# Designing a nanobody against a BrnT family toxin

The target is a BrnT family toxin from an unclassified Methylobacterium, possibly one domain of the protein: MPPDGFEGDERKRVLNLEKHGIDFRDAIGVFDHPHLTVETIRNEEVRKVSLGKMDQCVIALVWTDRVGIIRVISARAARRDERQAYTARFGA

The starting nanobody, numbered sequentially along its chain: EVQLVESGGGLVQPGGSLRLSCAASDYTFSSYDMGWYRQAPGKGREFVAAISWSGSTNYADSVKGRFTISRDNSKNTVYLQMNSLRAEDTAVYYCAALSSRSVNFDYWGQGTQVTVSS

The predicted pose of the binder on its target:
């Protein structure tokens, strides 16, 4: 499903790239491919985690919905349980 | 509400081919990721193939090289071309319209039976 738009904090993008080696601008590409989205709660805020492949690896894109706009919070390698959820939906 | 209707199932010999179709009722079909899943008797439903709204595909390892998923947005239809069929491919095949935003918005068809037998 094509998103209506993306936004993200430029400082967070740079910090995420330094910490995880993943640029938000690249990570949003998971929405162009088969992916799995789940909800989680952090500090009483509903967040979404989209699991998809980037460069042969499953990544986790953490985001929130801001009036139909995807606001990216972080992008990181998927944990083992997240990779298992991805493969349950899409196979190994 | 999205309604999905599968067709094209049937009985085929090993090594044969079938083409499944899944017609969608919703004019926003081009915005969905679409998938094929299958369920053999006594087993859980398993992933077969998916195609994103942009045409990017993913396949289960067991079907790579034999099955091809495609979509025709002008006909609101997704296809599964199944070649080199094997007995292990016997299952009910389900079409799904997959939400990119929440698992709770998946829509499923009623299924079509594929039987691979001598």
């Amino acid at each position: 499903m094509p998103p209506d738009g993306f936004e993200g904090d430029e400082r967070k993008r740079v910090l995420n790239l330094e910490k995880h080696g993943i640029d938000f601008r690249d990570a949003i590409g998971v929405f162009d491919h088969p992916h799995l989205t789940v909800e989680t709660i952090r500090n009483e805020e509903v967040r979404k985690v989209s699991l998809g492949k980037m460069d042969q690896c499953v990544i986790a894109l953490v985001w929130t919905d801001r009036v139909g706009i995807i606001r990216v919070i972080s992008a990181r390698a998927a944990r083992r349980d997240e990779r298992q959820a991805y493969t349950a939906r899409f196979g190994a | 509400e999205v309604q999905l209707v599968e067709s094209g199932g049937g009985l085929v010999q090993p090594g044969g081919s079938l083409r499944l179709s899944c017609a969608a009722s919703d004019y926003t079909f081009s915005s969905y990721d679409m998938g094929w899943y299958r369920q053999a008797p006594g087993k859980g439903r398993e992933f077969v193939a998916a195609i994103s709204w942009s045409g990017s595909t993913n396949y289960a390892d067991s079907v790579k090289g034999r099955f091809t998923i495609s979509r025709d947005n002008s006909k609101n239809t997704v296809y599964l071309q199944m070649n080199s069929l094997r007995a292990e491919d016997t299952a009910v095949y389900y079409c799904a319209a997959l939400s990119s935003r929440s698992v709770n918005f998946d829509y499923w068809g009623q299924g079509t039976q594929v039987t691979v037998s001598s």

All structures and mutation effects here come from computer predictions, not from measurements.

Round 1. The binder receives D33P in CDR1 and S52E in CDR2. D33 only grazes target M1 and H33 to H35, while S52 hydrogen-bonds to the backbone of target D32 and rests against H33. The variant is predicted to bind more weakly and is dropped. It has no reliable modelled position on the target. Glutamate may be repelled by D32, though the proline could also be responsible.

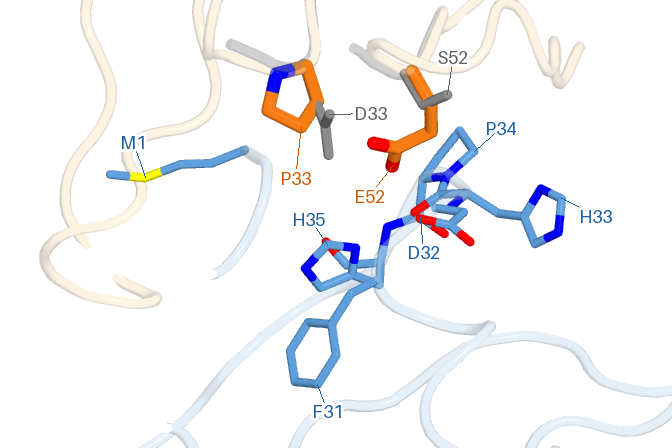
Binder mutations S52E and D33P overlaid on the earlier complex near target M1 and F31 to H35, with old side chains gray, new ones orange and target residues blue. Dashes in these pictures mark polar contacts in a single prediction; the text follows the consensus of the predictions, so the two can differ.

Round 2. W53A in CDR2 is paired with D106F in CDR3. Binder W53 lies against target M1 and P2 and hydrogen-bonds to the F31 backbone, and D106 forms a salt bridge with target R89. The modelled interaction gets weaker, so neither is kept. The binder's placement becomes uncertain. Losing either the large ring or the charge pair could explain this.

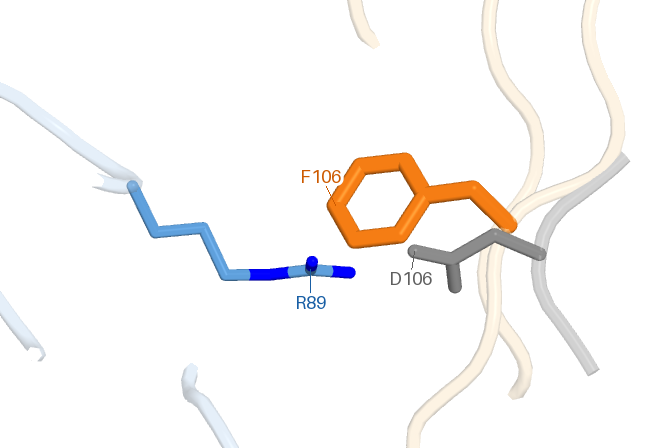
Binder D106F beside target R89, overlaid on the earlier complex.

Round 3. L98P and S102R both alter CDR3. Binder L98 packs against target R89 and F90, whereas S102 just brushes T37. The pair scores below the starting design and is discarded. No trustworthy arrangement emerges. Proline may disturb the leucine's packing and the loop's shape, but its effect is not isolated.

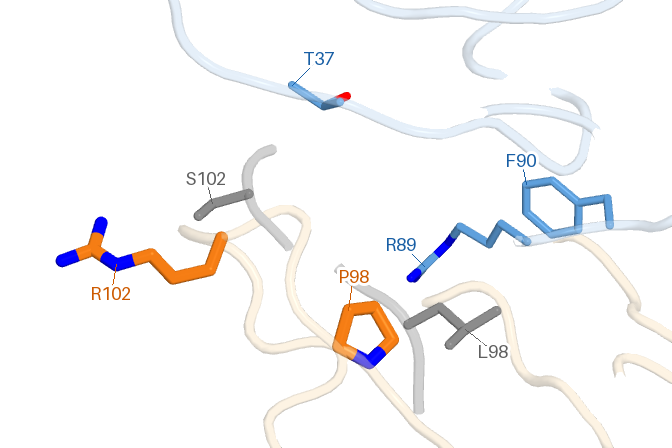
Binder S102R and L98P overlaid on the earlier complex near target T37, R89 and F90.

Round 4. The mutations are D33L and, in CDR3, R101K. Both old residues make only glancing contacts, D33 around target H35 and R101 with residues including P3, T37 and W63. Predicted binding weakens, and the starting design stays. The variant cannot be placed with confidence, and such faint original contacts do not explain why.

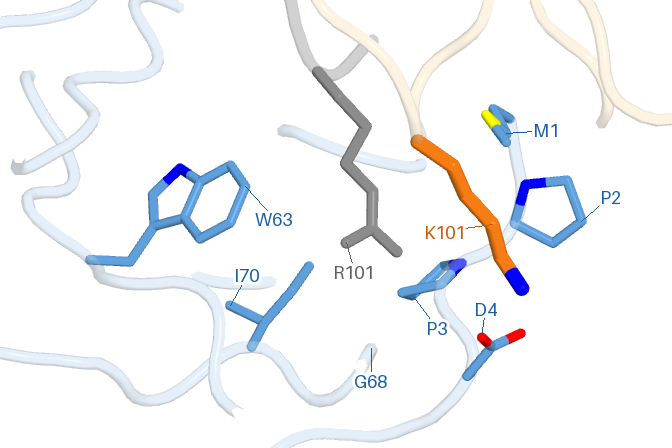
Binder R101K overlaid on the earlier complex near target M1 to D4, W63 and I70.

Round 5. N58P in CDR2 comes with R101N. Binder N58 rests on target P34, and R101 makes the light contacts just described. Together they are predicted to diminish binding and are set aside. The modelled complex is again uncertain. Proline may distort the binder's backbone, or asparagine may be too short to reach the target.

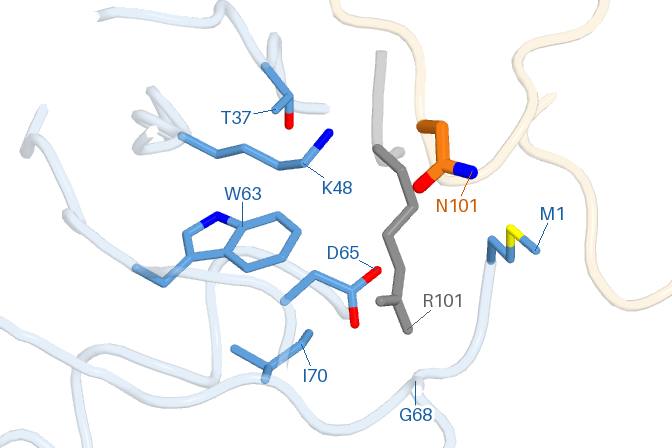
Binder R101N overlaid on the earlier complex near target M1, T37, K48, W63 and I70.

Round 6. S54G and S56V replace two CDR2 serines. Binder S54 hydrogen-bonds to the backbone of target D32, and S56 both hydrogen-bonds to and packs against target H33. The variant scores below the starting design and is not retained. Its binding geometry is unresolved. Both mutations remove a hydroxyl, which suggests that polar contacts matter here.

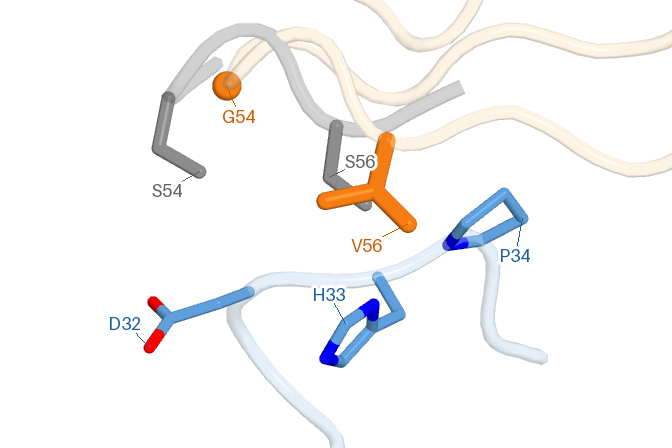
Binder S56V and S54G beside target D32, H33 and P34.

Round 7. S31T alters a CDR1 residue whose backbone hydrogen-bonds to the backbone of target M1. Predicted binding is essentially unchanged, and serine stays. Threonine preserves the bond and adds packing against target P2. A bond between backbones can survive a similar side chain, and an extra contact need not bring a gain.

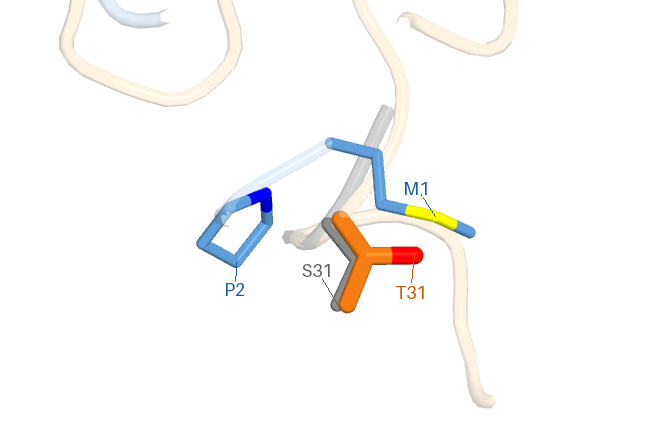
Binder S31T beside target M1 and P2.

Round 8. S56L is tested alone, replacing the binder serine that bonds to and lies against target H33. The modelled interaction weakens, and leucine is rejected. The model finds no dependable fit. Like valine in round 6, leucine adds bulk and cannot supply the side-chain hydrogen bond, so this site probably prefers a small polar residue.

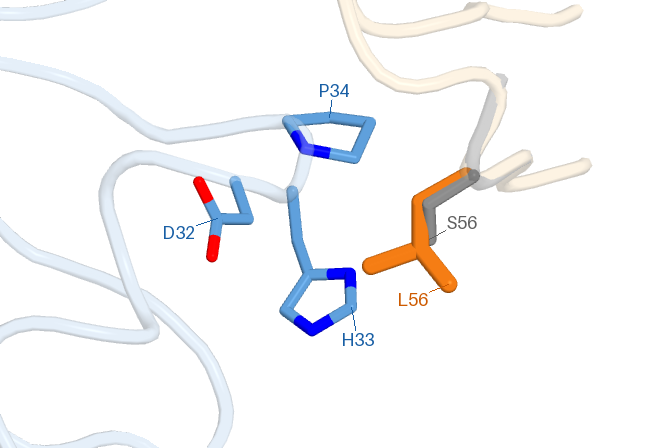
Binder S56L overlaid on the earlier complex near target D32, H33 and P34.

Round 9. S102Y replaces the CDR3 serine that skims target T37. The variant is predicted to bind more tightly and becomes the best design so far. Y102 packs against target M1. Binder R101 also gains packing with target F31, and S52 with P34, while S100 loses its backbone hydrogen bond to T37. The benefit may come partly from the loop settling differently.

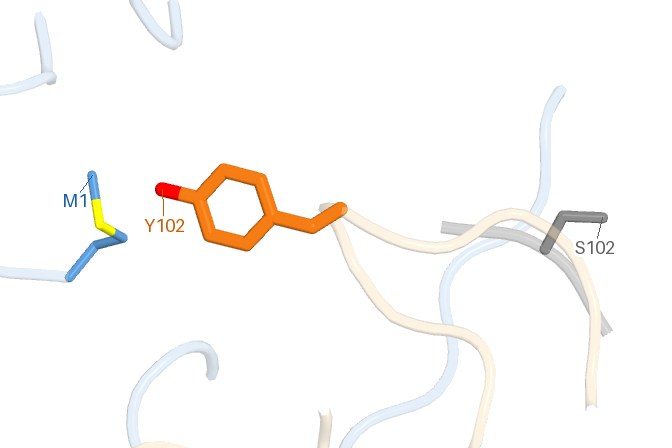
Binder S102Y near target M1, with the old binder overlaid on the new complex.

Round 10. S99G and Y102R come next, both in CDR3. Binder S99 hydrogen-bonds to target R89, and Y102 lies on M1. The pair scores above the best design so far, and both are carried forward. G99 only grazes target H35 and R89, and R102 has no persistent partner. These contacts do not explain the gain, although glycine might let the loop adjust.

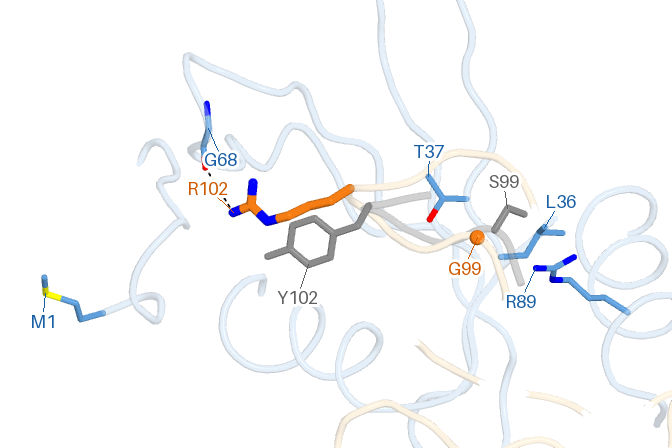
Binder S99G and Y102R near target M1, L36, T37, G68 and R89.

Round 11. R101Y replaces a binder arginine that now packs against target F31, W63 and I70. This is predicted to boost binding, and tyrosine is kept. Y101 retains those contacts and extends across target M1, P2, P3 and T37. It hydrogen-bonds to the P2 backbone and, through its own backbone, to H35. Binder S31 also gains packing on M1, and R102 forms a salt bridge with target D4. An aromatic ring with a polar tip plausibly suits this largely hydrophobic patch better than a flexible, charged chain.

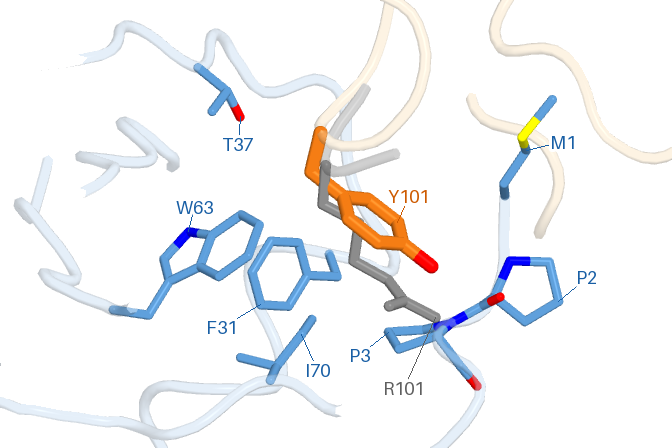
Binder R101Y among target M1, P2, P3, F31, T37, W63 and I70.

Round 12. S56A is combined with G99P. Binder S56 still bonds to target H33, and the G99 backbone now hydrogen-bonds to target R89. The variant is predicted to bind more weakly than the best design so far and is dropped. A56 and P99 pack against H33 and R89 respectively, but both hydrogen bonds disappear. Either loss may outweigh the packing that binder Y101 gains on target H35.

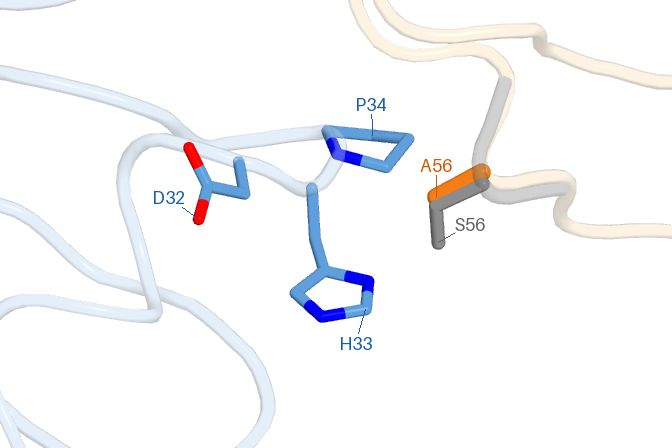
Binder S56A beside target D32, H33 and P34.

Round 13. Y101R and D106L change the binder tyrosine spanning the patch around target F31 and W63, and the aspartate paired with target R89. The modelled interaction gets much weaker, and both are discarded. No credible docking remains. Reversing round 11 probably contributes, and leucine cannot form the salt bridge, but their shares are unknown.

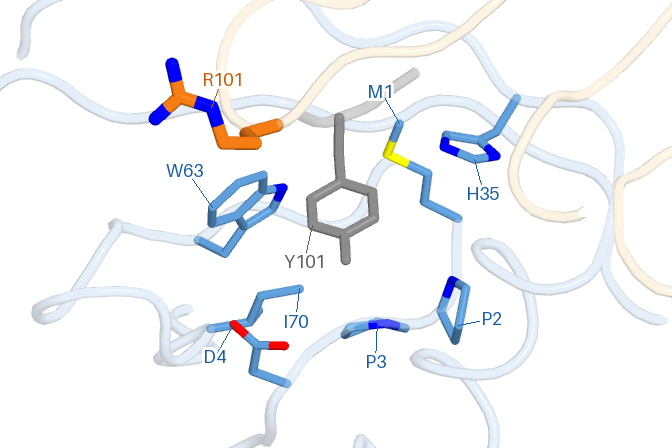
Binder Y101R overlaid on the earlier complex near target M1 to D4, H35, W63 and I70.

Round 14. D33Q accompanies G99A. Binder D33 lightly touches target H33 to H35, and G99 has its backbone bond to R89. The variant scores above the best design so far and replaces it. Q33 hydrogen-bonds to both the backbone and side chain of target H35, while A99 only skims H35 and R89. Binder W53 trades packing on target D32 for H35, and R102 loses its salt bridge with D4. Glutamine's longer reach and its ability to donate hydrogen bonds offer a plausible reason, though neither mutation is tested alone.

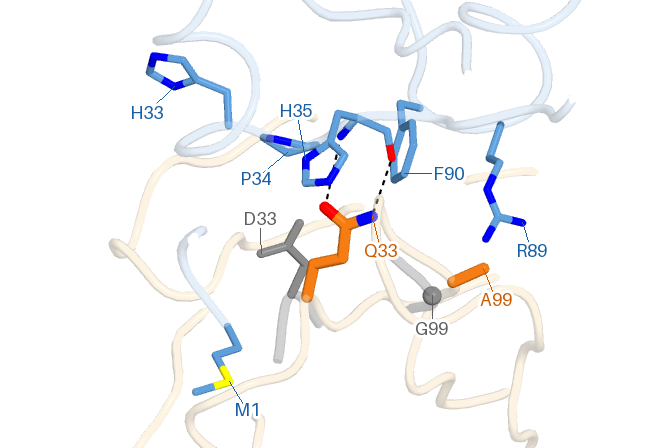
Binder D33Q and G99A near target M1, H33 to H35, R89 and F90.

Round 15. L98A shortens the CDR3 leucine that packs against target F90. Predicted binding falls sharply, so leucine stays. The binder no longer has a well-defined placement. This single mutation suggests that the leucine's hydrophobic bulk is important, probably because it fills the space beside the aromatic ring.

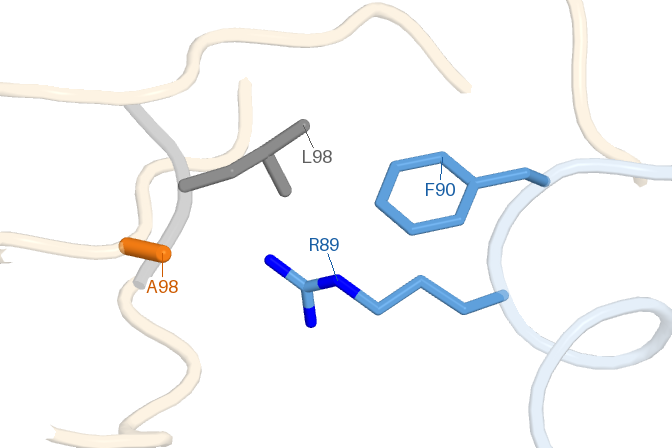
Binder L98A near target R89 and F90.

Round 16. Q33H and L98M change the binder residues that hydrogen-bond to target H35 and pack on target F90. The variant scores far below the best design so far and is dropped. Binder H33 rests against target H35 without the hydrogen bonds, and M98 holds no stable contact. Binder W53 also loses its packing on H35, and Y101 its bond to the P2 backbone. Similar size evidently does not preserve the fit, although either mutation could dominate.

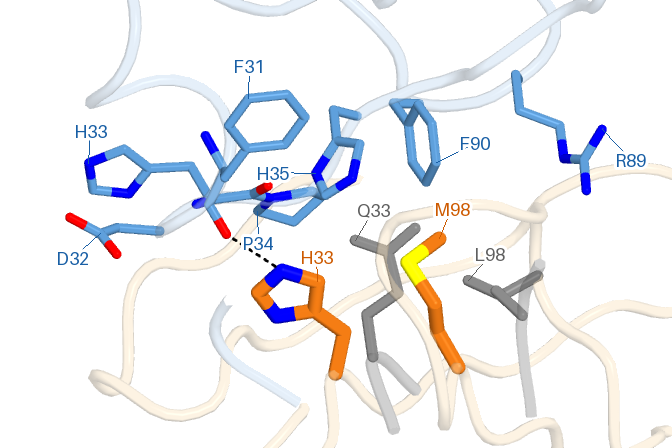
Binder Q33H and L98M near target F31 to H35, R89 and F90.

The best design overall comes from round 14 and carries D33Q, S99A, R101Y and S102R. It is predicted to bind much more tightly than the start, with a confidently modelled interface.

Its sequence is: EVQLVESGGGLVQPGGSLRLSCAASDYTFSSYQMGWYRQAPGKGREFVAAISWSGSTNYADSVKGRFTISRDNSKNTVYLQMNSLRAEDTAVYYCAALASYRVNFDYWGQGTQVTVSS

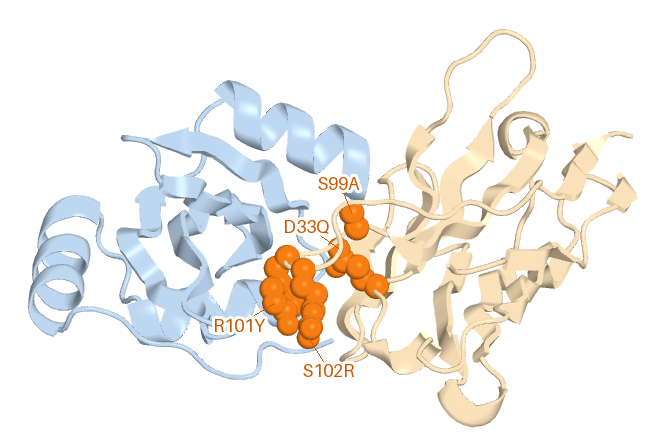
The whole final complex, with the target pale blue, the binder pale orange and side chains that differ from the start shown as orange spheres.

The predictions favor a binder that covers three areas of this target. At the patch formed by target M1 to P3, F31, W63 and I70, they favor aromatic side chains. Binder Y101 has the most direct support, with W53 packing alongside it. Serine and threonine serve about equally at binder position 31, where the backbone bonds to M1.

Along target D32 to H35, they favor neutral hydrogen-bonding groups: small serines at binder positions 52, 54 and 56, and glutamine at 33. Every tested replacement of S56 belongs to a variant with weaker predicted binding, so hydrophobic residues there are best avoided.

At target R89 and F90, they favor leucine at binder position 98 and probably an acidic residue at 106, though D106 is never changed alone. Framework Y37 and F47 and CDR2 A50 and N58 also contact this area. Binder position 99 accommodates glycine or alanine, while tyrosine and arginine both appear in improved designs at 102. The predictions argue against shortening L98, giving up Y101 or trading hydrogen bonds for packing alone. They also suggest caution with proline, although it is only ever tested alongside another mutation.